Target, a DNA ligase D 3'-phosphoesterase domain-containing protein from Bacteria: MRAYVLHKHKADKAGLHYDFRYERNGKLYSWALPKGMPPIGEKRLAIYTEPHSMEWKNFEGKIPKGEYGAGEVEIYDKGNLEIIEEKPSEKITFILNGRRYEGKYSLVRLDKEKWLMIKSSK
Starting binder, a nanobody of 118 residues: QVQLQESGGGLVQPGGSLRLSCIASGRTSSIDFIGWFRQVPGKERTFVSGIITDRDDTYYVNSVKGRFTISRDRAKNTVYLQMNSLKPEDTAVYYCAAVDAAELKHYWGQGTQVTVSS

Predicted starting complex, target first:
């Protein structure tokens, strides 16, 4: 079981988006979701970003003006995920156990930073 | 088993327009993503625009929003990129790409050159 957090980020410049993060090897691997988590049977673009430290697992608050990602961050969902398949440069399949989101998901790489998040119809 | 053929590149002045086409053939029903990437010599390919095929949701890199429009003709298995208000920094080889997520297969066209020069 791995830690999972979904941040809702009201960024001053970039606007509203969500950040999906899961624990791997002591870091939070992260993807920005401009349109949020996919509903069942749907797919969404996910933008891979630099891994975050584990301190971000419980972070909420303001990032000051002038800093990268300035704006307001809240925990929108959290919980655990179970890895089914983990090919770090290609595809990650998991079962999500959050407060808001649950079920089987995949992240599939399109290029080095653009990925596709897919929610299985089960 | 998916083949992609791009066309529509060329030389254009700043502020001009071009329309790129990508014809897909073969087993296209399994494609989850189709779109455009571009490459400047000596640099990696970067995302430009794409369509997620389940609902035809469109995505754009910030530098092209408002200038480029991606669209799809399902009957012709063709994806278009209408490029307006072209700038010298849009100069690159443009590649059509398609992804079958279930099979982890990525398909690429051969590329079409777009050159924007004053």
């Amino acid at each position: 079981m791995r830690a999972y957090v979904l941040h809702k980020h009201k960024a001053d410049k970039a606007g509203l988006h969500y950040d999906f993060r899961y624990e791997r090897n002591g870091k939070l691997y992260s993807w920005a979701l401009p349109k949020g988590m996919p509903p069942i049977g749907e797919k969404r673009l996910a933008i891979y970003t630099e891994p975050h430290s584990m301190e971000w697992k419980n972070f909420e608050g303001k990032i000051p003006k002038g800093e990268y990602g300035a704006g307001e961050v809240e925990i929108y969902d959290k919980g655990n995920l179970e890895i089914i398949e983990e090919k770090p440069s290609e595809k990650i399949t998991f079962i999500l156990n959050g407060r808001r989101y649950e079920g089987k998901y995949s992240l599939v790489r399109l290029d080095k930073e653009k990925w596709l998040m897919i929610k299985s119809s089960k | 088993q998916v083949q992609l053929q791009e066309s529509g590149g060329g030389l254009v002045q700043p502020g001009g327009s071009l329309r790129l086409s990508c014809i897909a053939s073969g087993r296209t029903s399994s494609i989850d993503f189709i779109g455009w990437f571009r490459q400047v010599p000596g640099k990696e390919r970067t995302f430009v625009s794409g369509i997620i095929t389940d609902r035809d949701d469109t995505y754009y890199v910030n530098s092209v929003k408002g200038r480029f429009t991606i669209s799809r003709d399902r009957a012709k298995n063709t994806v278009y990129l209408q490029m307006n208000s072209l700038k010298p920094e849009d100069t690159a080889v443009y590649y059509c790409a398609a992804v079958d997520a279930a099979e982890l297969k990525h398909y690429w066209g051969q590329g079409t050159q777009v050159t924007v020069s004053s």

Bacterial DNA ligase D takes part in the repair of broken DNA ends. Residues in both proteins were counted sequentially along the chains shown, so the binder numbers are not those of a standard antibody scheme. The structures and the outcomes alike were computed; no assay decided any of them.

The site on the target was built mostly from strands. One stretch ran from Glu42 through Lys43 and Arg44 to Leu45, and another from Val108 through Arg109 and Leu110 to Asp111. Glu90, Lys91, Lys114, Leu116 and Ile118 also lay in strands, while Lys35, Ser89 and Lys112 sat in loops. It was a mixed surface: greasy side chains such as Val108, Leu110 and Leu116 lay among many charged ones.

The starting nanobody met this surface with all three of its variable loops (CDR1, CDR2 and CDR3) and part of its framework. In CDR1, Asp32 paired with target Lys43 and Phe33 covered target Leu110. In CDR2, Ile52, Asp54, Arg55, Thr58 and Tyr59 worked along the stretch from Lys35 to Leu45. In CDR3, Val99, Ala101, Leu104 and His106 faced Lys91 and the 108 to 110 strand. Each mutant below was made from the best design so far, called the parent, and compared with it.

## Mutant 1: Y59S

Set against the parent, the Y59S mutant was predicted to be a weaker binder of the target. Tyr59, in CDR2, had rested its ring against target Lys35 and Leu45, and its side chain had hydrogen-bonded to the backbone of Leu45. The model could not place Ser59 with confidence, so its new contacts are unknown. A likely reason for the loss is size: serine keeps a hydroxyl but has no ring with which to cover Lys35 and Leu45. The parent kept Tyr59.

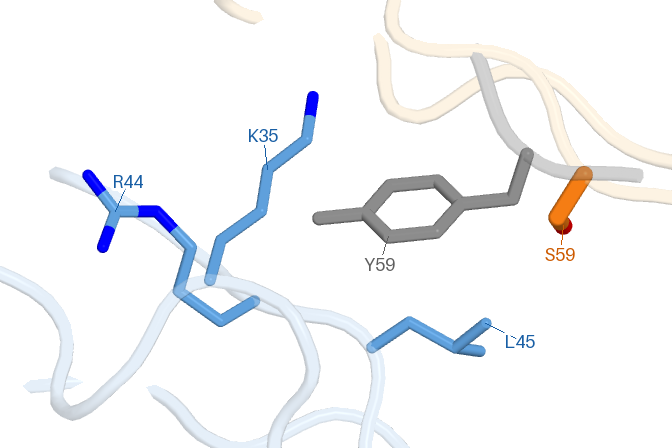
Close-up of Y59S, with the old side chain in gray, the new one in orange and target residues Lys35, Arg44 and Leu45 in blue. In every panel, a dashed line is a polar contact in that particular model; some don't hold up in repeat predictions, and the text doesn't count them.

## Mutant 2: A101K

With A101K in the binder, its complex with the target was expected to form less readily. Ala101 sat in CDR3, where its small methyl group touched target Val108. No reliable position emerged for the lysine that replaced it. The change swapped a small, nonpolar side chain for a long, positively charged one beside a greasy valine, and that mismatch in size and polarity probably counted against it. The change was dropped, and Ala101 stayed in the parent.

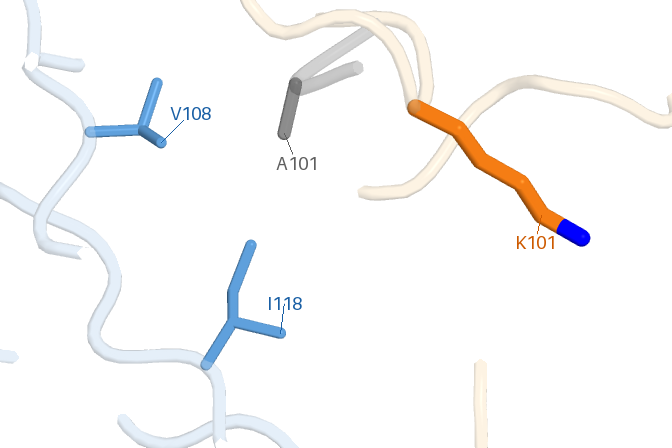
Close-up of A101K, the mutant laid onto the earlier design's pose, with target residues Val108 and Ile118.

## Mutant 3: I52V

I52V on the binder; predicted affinity roughly matched to the parent. Ile52 was a central CDR2 residue, lying across target Lys43, Arg44, Leu45 and Leu116. Valine is the same kind of side chain, branched and nonpolar, only one carbon smaller. The model was unsure where Val52 sat, so no contact-by-contact comparison is possible, but the close chemical likeness may be why so little changed. With no gain to carry forward, the parent kept Ile52.

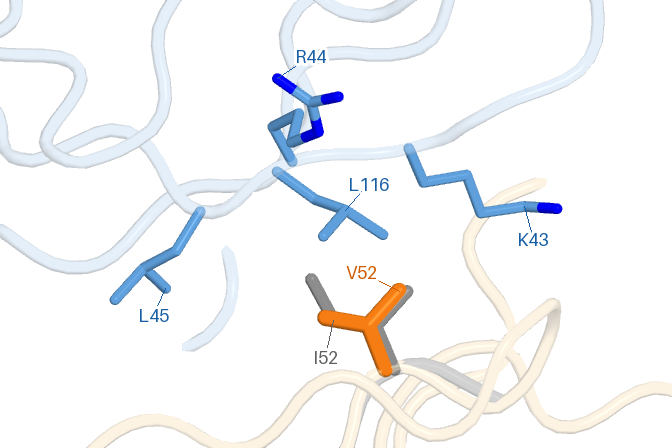
Close-up of I52V, with target residues Lys43, Arg44, Leu45 and Leu116.

## Mutant 4: D32W

According to the structural model, D32W decreased binding to the target. Asp32, in CDR1, had lain against target Lys43 and formed a salt bridge with it, negative charge to positive. Tryptophan is large and aromatic and carries no charge, so it could not have kept that salt bridge. Its own placement was too uncertain to show whether the big ring found anything in exchange. The lost charge pairing is the simplest explanation, though only an inference. Asp32 remained in the parent.

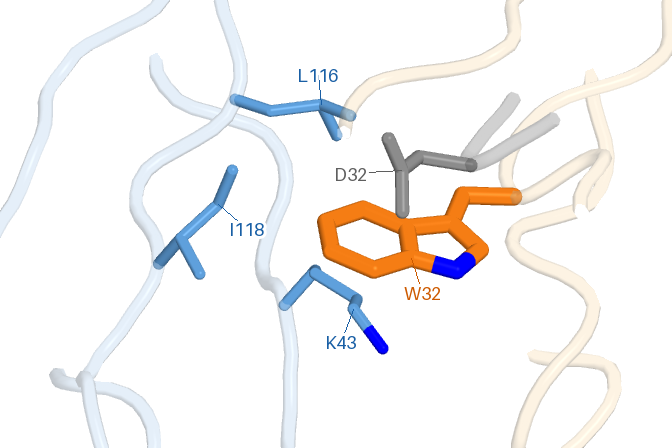
Close-up of D32W, with target residues Lys43, Leu116 and Ile118.

## Mutant 5: L104Y

For the L104Y mutant, the predicted affinity flag read up, by a plain margin. Leu104, in CDR3, had touched only target Lys91. Tyr104 instead lay against Glu90, Val108 and Arg109 of the target, a broader footprint that spanned two stretches of the site. A larger, aromatic side chain with a polar end plausibly suited this mix of greasy and charged neighbors better than leucine did.

Contacts also appeared away from the change. In the binder's framework, Arg45 formed a salt bridge with target Asp111 and a backbone hydrogen bond to Lys112, and Trp108 came to rest on Asp111. These may have contributed as well, and the prediction does not separate their share from the tyrosine's. L104Y was carried forward, so the parent now had Tyr104.

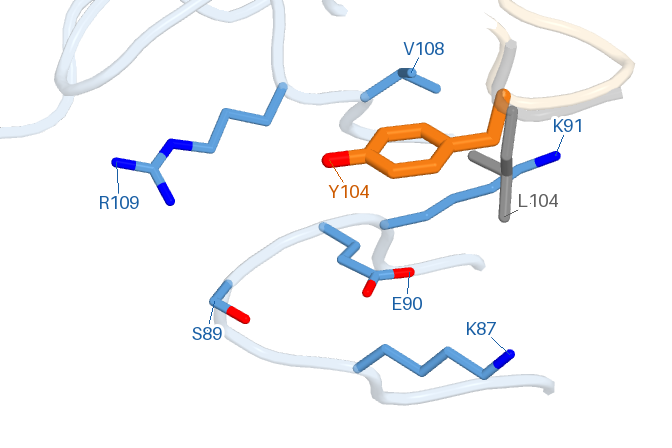
Close-up of L104Y, with target residues Lys87, Ser89, Glu90, Lys91, Val108 and Arg109.

## Mutant 6: D32R

Next to the parent, the D32R mutant was predicted to bind the target much worse. This change returned to CDR1, where Asp32 still held its salt bridge with target Lys43. Arginine reversed the charge at that position, putting a positive side chain where a negative one had faced a lysine. The model gave no dependable location for Arg32, but repulsion between like charges, on top of the lost salt bridge, is a reasonable explanation. Asp32 stayed.

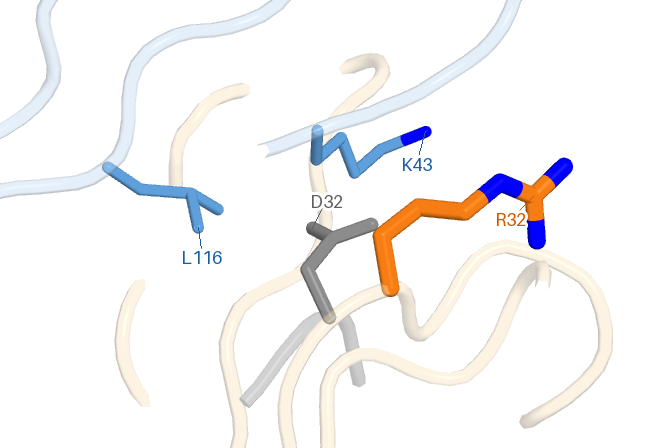
Close-up of D32R, with target residues Lys43 and Leu116.

## Mutant 7: Y104S

The Y104S mutant, set against the parent, was predicted to be a far weaker binder of the target. The position was the CDR3 one where tyrosine had earlier replaced leucine. Tyr104 had been covering target Glu90, Val108 and Arg109. Serine is small and polar, and its modelled position could not be trusted. It has neither the ring of tyrosine nor the nonpolar bulk of leucine, so it probably left much of this surface uncovered. The parent kept Tyr104.

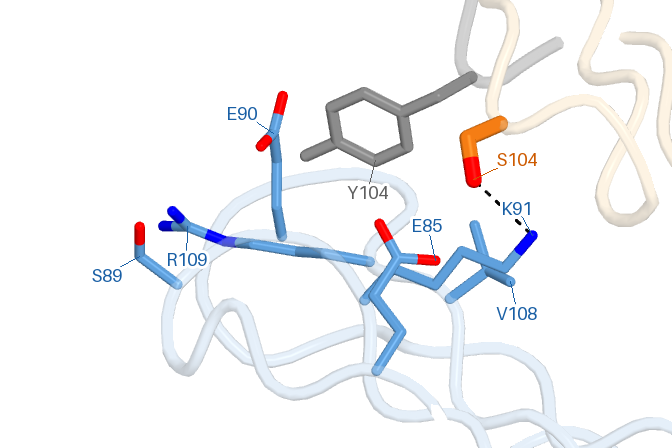
Close-up of Y104S, with target residues Glu85, Ser89, Glu90, Lys91, Val108 and Arg109.

## Mutant 8: H106W

If the binder underwent H106W, its complex with the target was expected to form much less readily. His106 lay near the end of CDR3. In the parent its side chain hydrogen-bonded to the backbone of target Arg109 and Leu110, and it also rested against Leu110. Tryptophan is aromatic too, but bulkier, and the model did not settle on a convincing place for it. The extra size may have been hard to fit where histidine had been so closely engaged. His106 was retained.

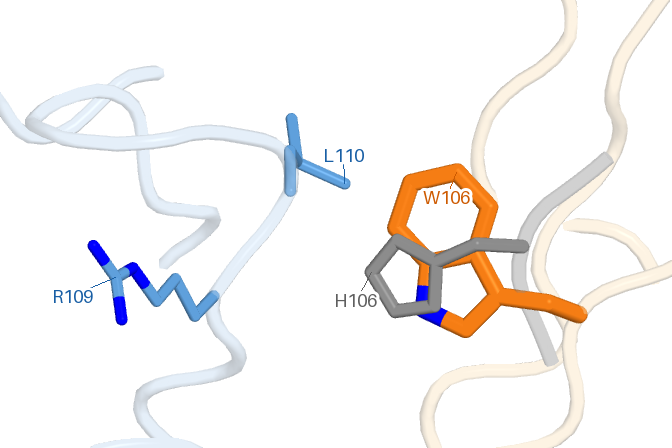
Close-up of H106W, with target residues Arg109 and Leu110.

## Mutant 9: I52D

I52D on the binder; predicted affinity sharply decreased relative to the parent. Ile52 was still spread over target Lys43, Arg44, Leu45 and Leu116. Two of those neighbors are positively charged, so an aspartate might look attractive on paper. Yet the other two are leucines, and a short, charged side chain offers them little. The loss of nonpolar cover is the likely cause, although Asp52 had no clear modelled position to confirm it. The parent was unchanged.

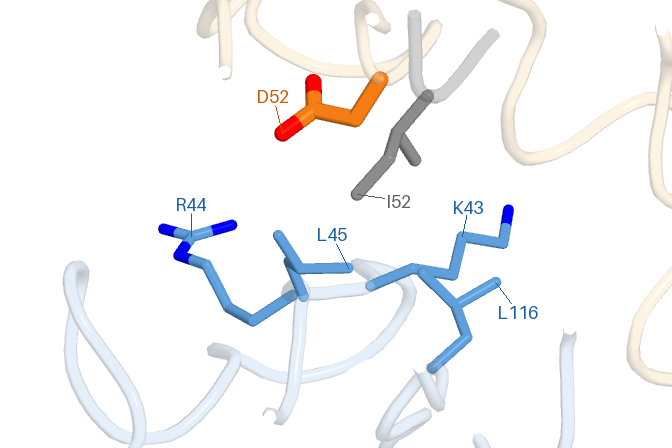
Close-up of I52D, with target residues Lys43, Arg44, Leu45 and Leu116.

## Mutant 10: A101Q

According to the structural model, A101Q strongly decreased binding to the target. Ala101 was the small CDR3 residue in contact with target Val108. Glutamine is longer and polar but uncharged, so a positive charge, as in the earlier lysine mutant, was not needed for a loss here. Greater size, greater polarity or both could have been responsible. Where Gln101 would sit remained unclear, so the contacts could not decide between them. Ala101 stayed in place.

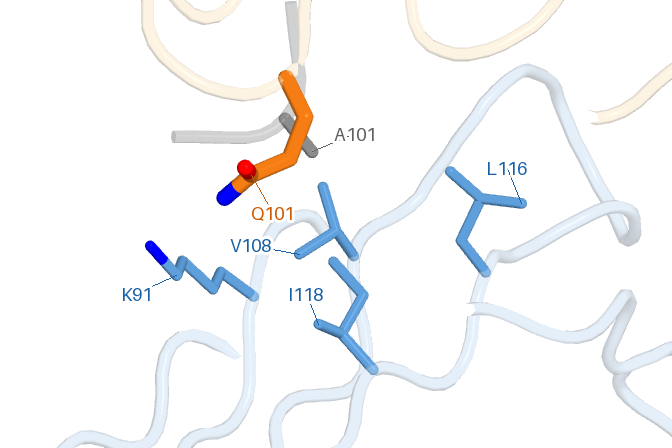
Close-up of A101Q, with target residues Lys91, Val108, Leu116 and Ile118.

## Mutant 11: A101V

For A101V, the predicted affinity flag read down, and by a large margin. This mutant made a useful comparison with the lysine and glutamine ones, because valine is nonpolar like alanine and only modestly larger. Polarity therefore could not explain this loss. Size remained the simplest reading: the contact with target Val108 seemed to leave little room for a bigger side chain. The computed pose of Val101 was itself doubtful, so crowding was inferred and not seen. The parent kept Ala101.

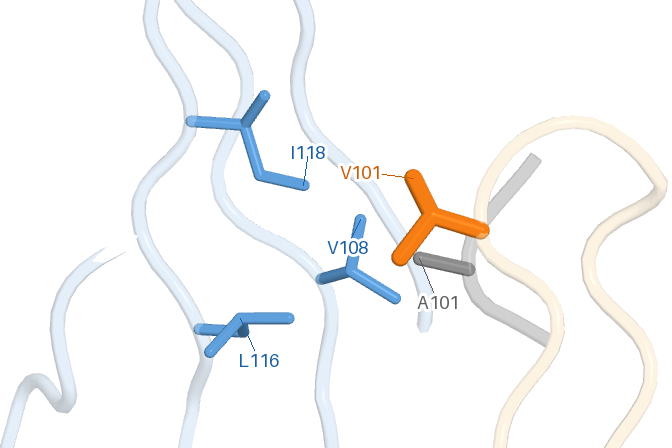
Close-up of A101V, with target residues Val108, Leu116 and Ile118.

## Mutant 12: I52F

Next to the parent, the I52F mutant was predicted to bind the target far worse. Phenylalanine kept the greasy character of Ile52 but replaced a compact, branched side chain with a larger, flat ring. The isoleucine had touched target Lys43, Arg44, Leu45 and Leu116 all at once. The ring could not be positioned with any certainty, but its size and shape may have suited that crowded spot poorly. Being nonpolar, then, was not enough at this position. Ile52 remained.

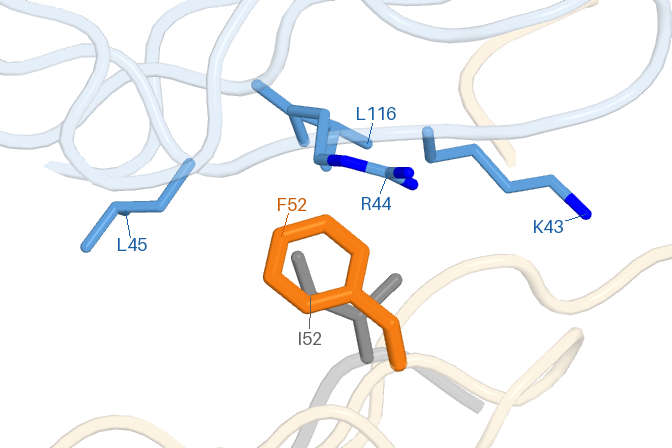
Close-up of I52F, with target residues Lys43, Arg44, Leu45 and Leu116.

## Mutant 13: R55G

The R55G mutant was predicted to be a much weaker binder of the target than the parent. Arg55, in CDR2, lay along target Glu42 and formed a salt bridge with it. Glycine has no side chain beyond a hydrogen, so both the charge pairing and the packing had to go. That loss is the most direct explanation. Glycine also makes a backbone more flexible, which may have added to the cost, but the model offered no firm view of residue 55 to test this. Arg55 stayed.

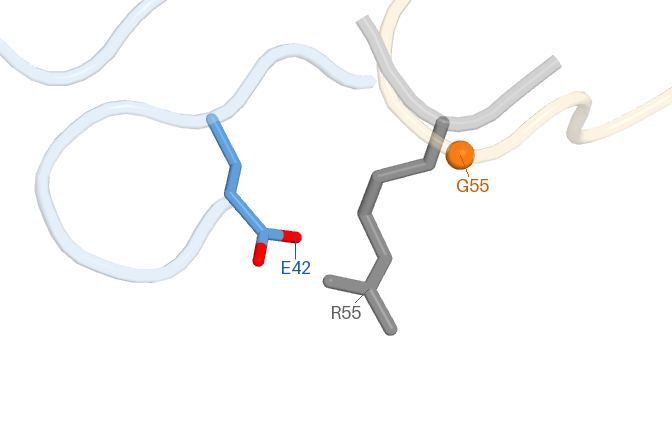
Close-up of R55G, with target residue Glu42.

## Mutant 14: V99M

With V99M in the binder, its complex with the target was expected to form far more readily. Val99, at the start of CDR3, had touched only target Leu110. Met99 reached Val108, Leu110 and Leu116, three nonpolar residues. Methionine is longer and more flexible than valine while still being greasy, so it probably covered more of this patch without bringing in any charge. V99M was carried forward, and the parent now had both Met99 and Tyr104.

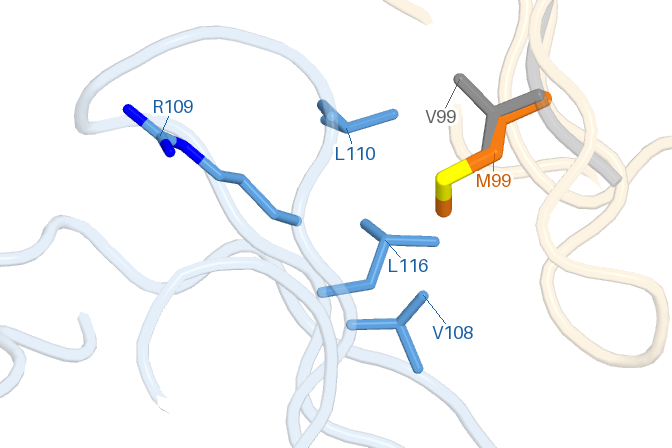
Close-up of V99M, with target residues Val108, Arg109, Leu110 and Leu116.

## Mutant 15: H106Y

H106Y on the binder; predicted affinity greatly decreased relative to the parent. Tyr106 kept a side-chain hydrogen bond to the backbone of target Leu110, but the one to Arg109 was gone, and so was the packing against Leu110.

Changes spread further. Framework Arg45 lost its salt bridge with target Asp111 and its backbone hydrogen bond to Lys112, and Thr58 lost its backbone hydrogen bond to Lys35. In return, Asp57 of the binder gained a salt bridge with Lys35, Asp54 lay against Lys43, and the backbone of Ala102 bonded to Lys91. The larger tyrosine perhaps could not fit as histidine had, and the new contacts evidently did not make up the difference. His106 was kept.

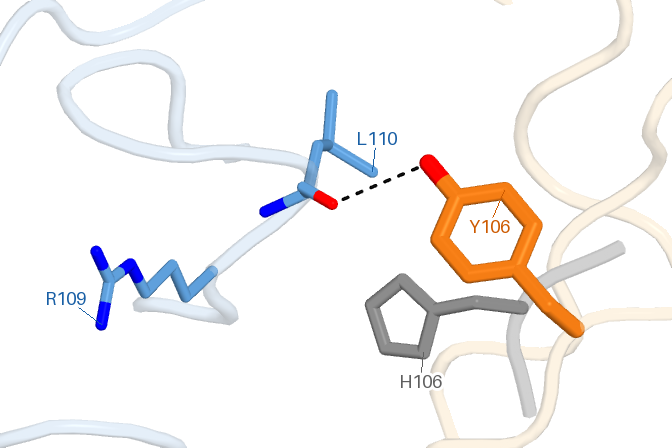
Close-up of H106Y, with target residues Arg109 and Leu110.

## Mutant 16: Y59V

According to the structural model, Y59V decreased binding to the target. Val59 still touched target Leu45, but the contact with Lys35 and the side-chain hydrogen bond to the backbone of Leu45 were lost. Valine has no ring and no hydroxyl, which fits both losses.

Elsewhere, Arg45 lost its salt bridge with target Asp111, Ile52 left Arg44, and Arg55 no longer lay against Glu42. Asp54, Asp57 and Ala102 gained contacts with Lys43, Lys35 and Lys91, but not enough to restore the prediction. Tyr59 stayed in the parent.

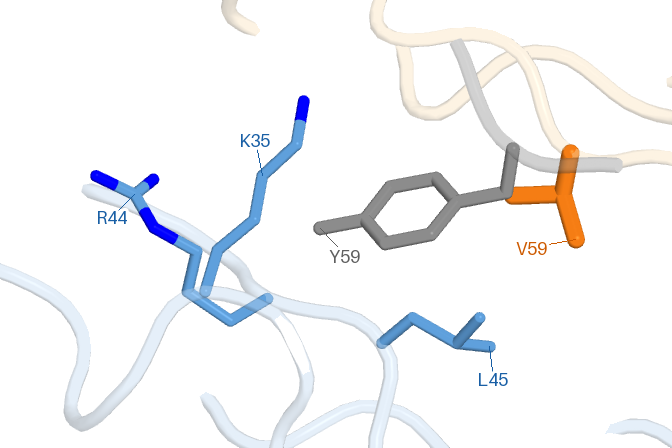
Close-up of Y59V, with target residues Lys35, Arg44 and Leu45.

## Mutant 17: A101W

For the A101W mutant, the predicted affinity flag read down, again by a large margin. Tryptophan is the largest of the natural side chains, and here it took the place of one of the smallest, next to target Val108. It is mostly nonpolar, so a clash of character with the valine is an unlikely cause. Its bulk is the more natural suspect, in keeping with the other mutants at this position. The model did not resolve where the ring went. Ala101 stayed.

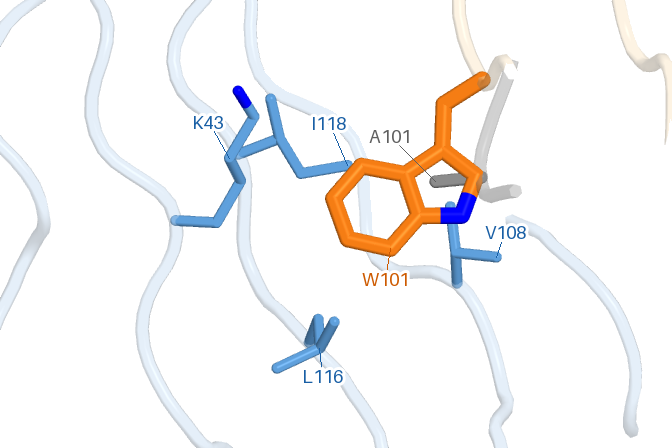
Close-up of A101W, with target residues Lys43, Val108, Leu116 and Ile118.

## Mutant 18: F33L

Next to the parent, the F33L mutant was predicted to bind the target far worse. Phe33, in CDR1, had covered target Leu110, and Leu33 still did. The local contact alone therefore does not explain the result.

The binder as a whole had shifted, however. Phe37 and Arg45 gave up their contacts with target Asp111, and Ile52 left Arg44. Asp57 now sat close to Glu42, negative near negative, while Asp32 reached Leu116 and Tyr59 reached Pro34. Leucine is smaller and lacks the aromatic ring, so it may have failed to hold the original arrangement. Phe33 was retained.

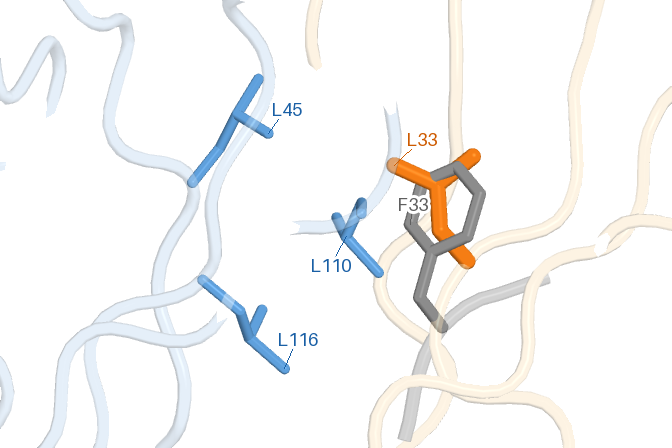
Close-up of F33L, with target residues Leu45, Leu110 and Leu116.

## Mutant 19: Y59R

Set against the parent, the Y59R mutant was predicted to be a far weaker binder of the target. Tyr59 had again been in contact with target Lys35 and Leu45, with its hydrogen bond to the Leu45 backbone intact. Arginine is long enough to reach across a surface, but it is positively charged, and both Lys35 and Arg44 lie nearby on the target. Repulsion, along with the missing aromatic ring, is a plausible cause. No settled pose for Arg59 was available to check it. The parent kept Tyr59.

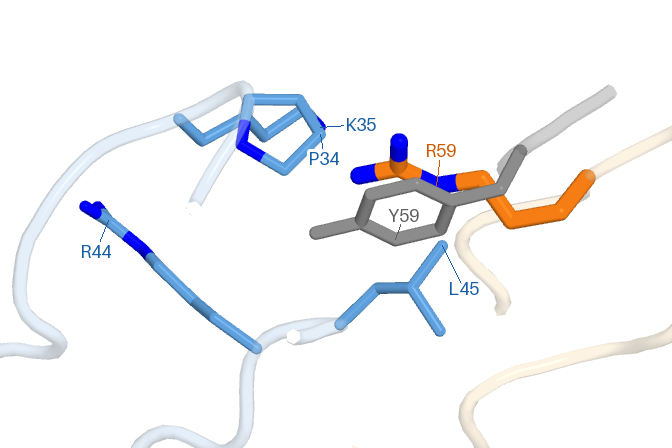
Close-up of Y59R, with target residues Pro34, Lys35, Arg44 and Leu45.

## The best design

The best design was the starting nanobody with L104Y + V99M, and it was predicted to bind far better than the start.

Best design: QVQLQESGGGLVQPGGSLRLSCIASGRTSSIDFIGWFRQVPGKERTFVSGIITDRDDTYYVNSVKGRFTISRDRAKNTVYLQMNSLKPEDTAVYYCAAMDAAEYKHYWGQGTQVTVSS

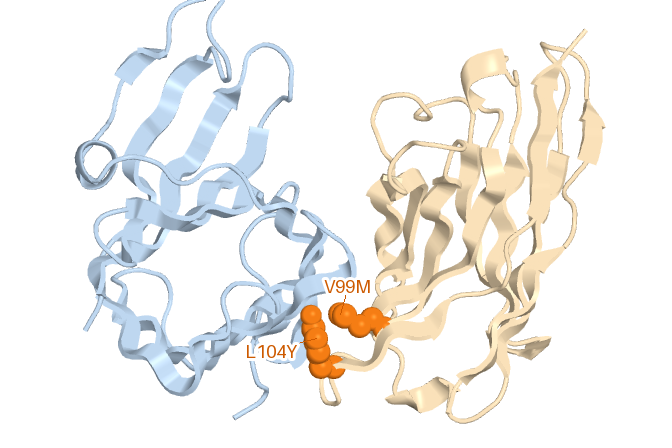
The whole final complex, with the target in pale blue, the binder in pale orange and the side chains that differ from the start shown as orange spheres.

## What this target wants from a binder

The predictions favored greasy side chains of the right size over the nonpolar part of the site. At position 99, methionine was predicted to do much better than valine, and it touched Val108, Leu110 and Leu116. At position 52, isoleucine and valine came out about equal, at least in the starting design, while phenylalanine and aspartate were both much worse. A compact, branched, nonpolar residue is the safer choice there. At position 33, phenylalanine was favored over leucine.

Position 101 favored alanine. Lysine, glutamine, valine and tryptophan all lost, and what they share is being larger, so extra bulk next to Val108 is best avoided.

Aromatic residues with a polar group were favored at two places. Tyrosine at 104 beat leucine, and serine there was much worse, though some of tyrosine's gain may have come from framework contacts that appeared with it. Tyrosine at 59 beat serine, valine and arginine, in keeping with a need for both its ring and its hydrogen bond. At 106, histidine beat both tryptophan and tyrosine, so an aromatic ring alone was not enough.

Charge should complement the target. Aspartate at 32 suits Lys43, and arginine at 55 suits Glu42. Removing either charge was predicted to hurt, as was reversing the one at 32. Only glycine was tried at 55, so the need for arginine in particular is less certain.

Framework residues Phe37, Glu44, Arg45, Phe47 and Trp108 also touched the target in the final model. None of them was changed, so their importance remains an open question.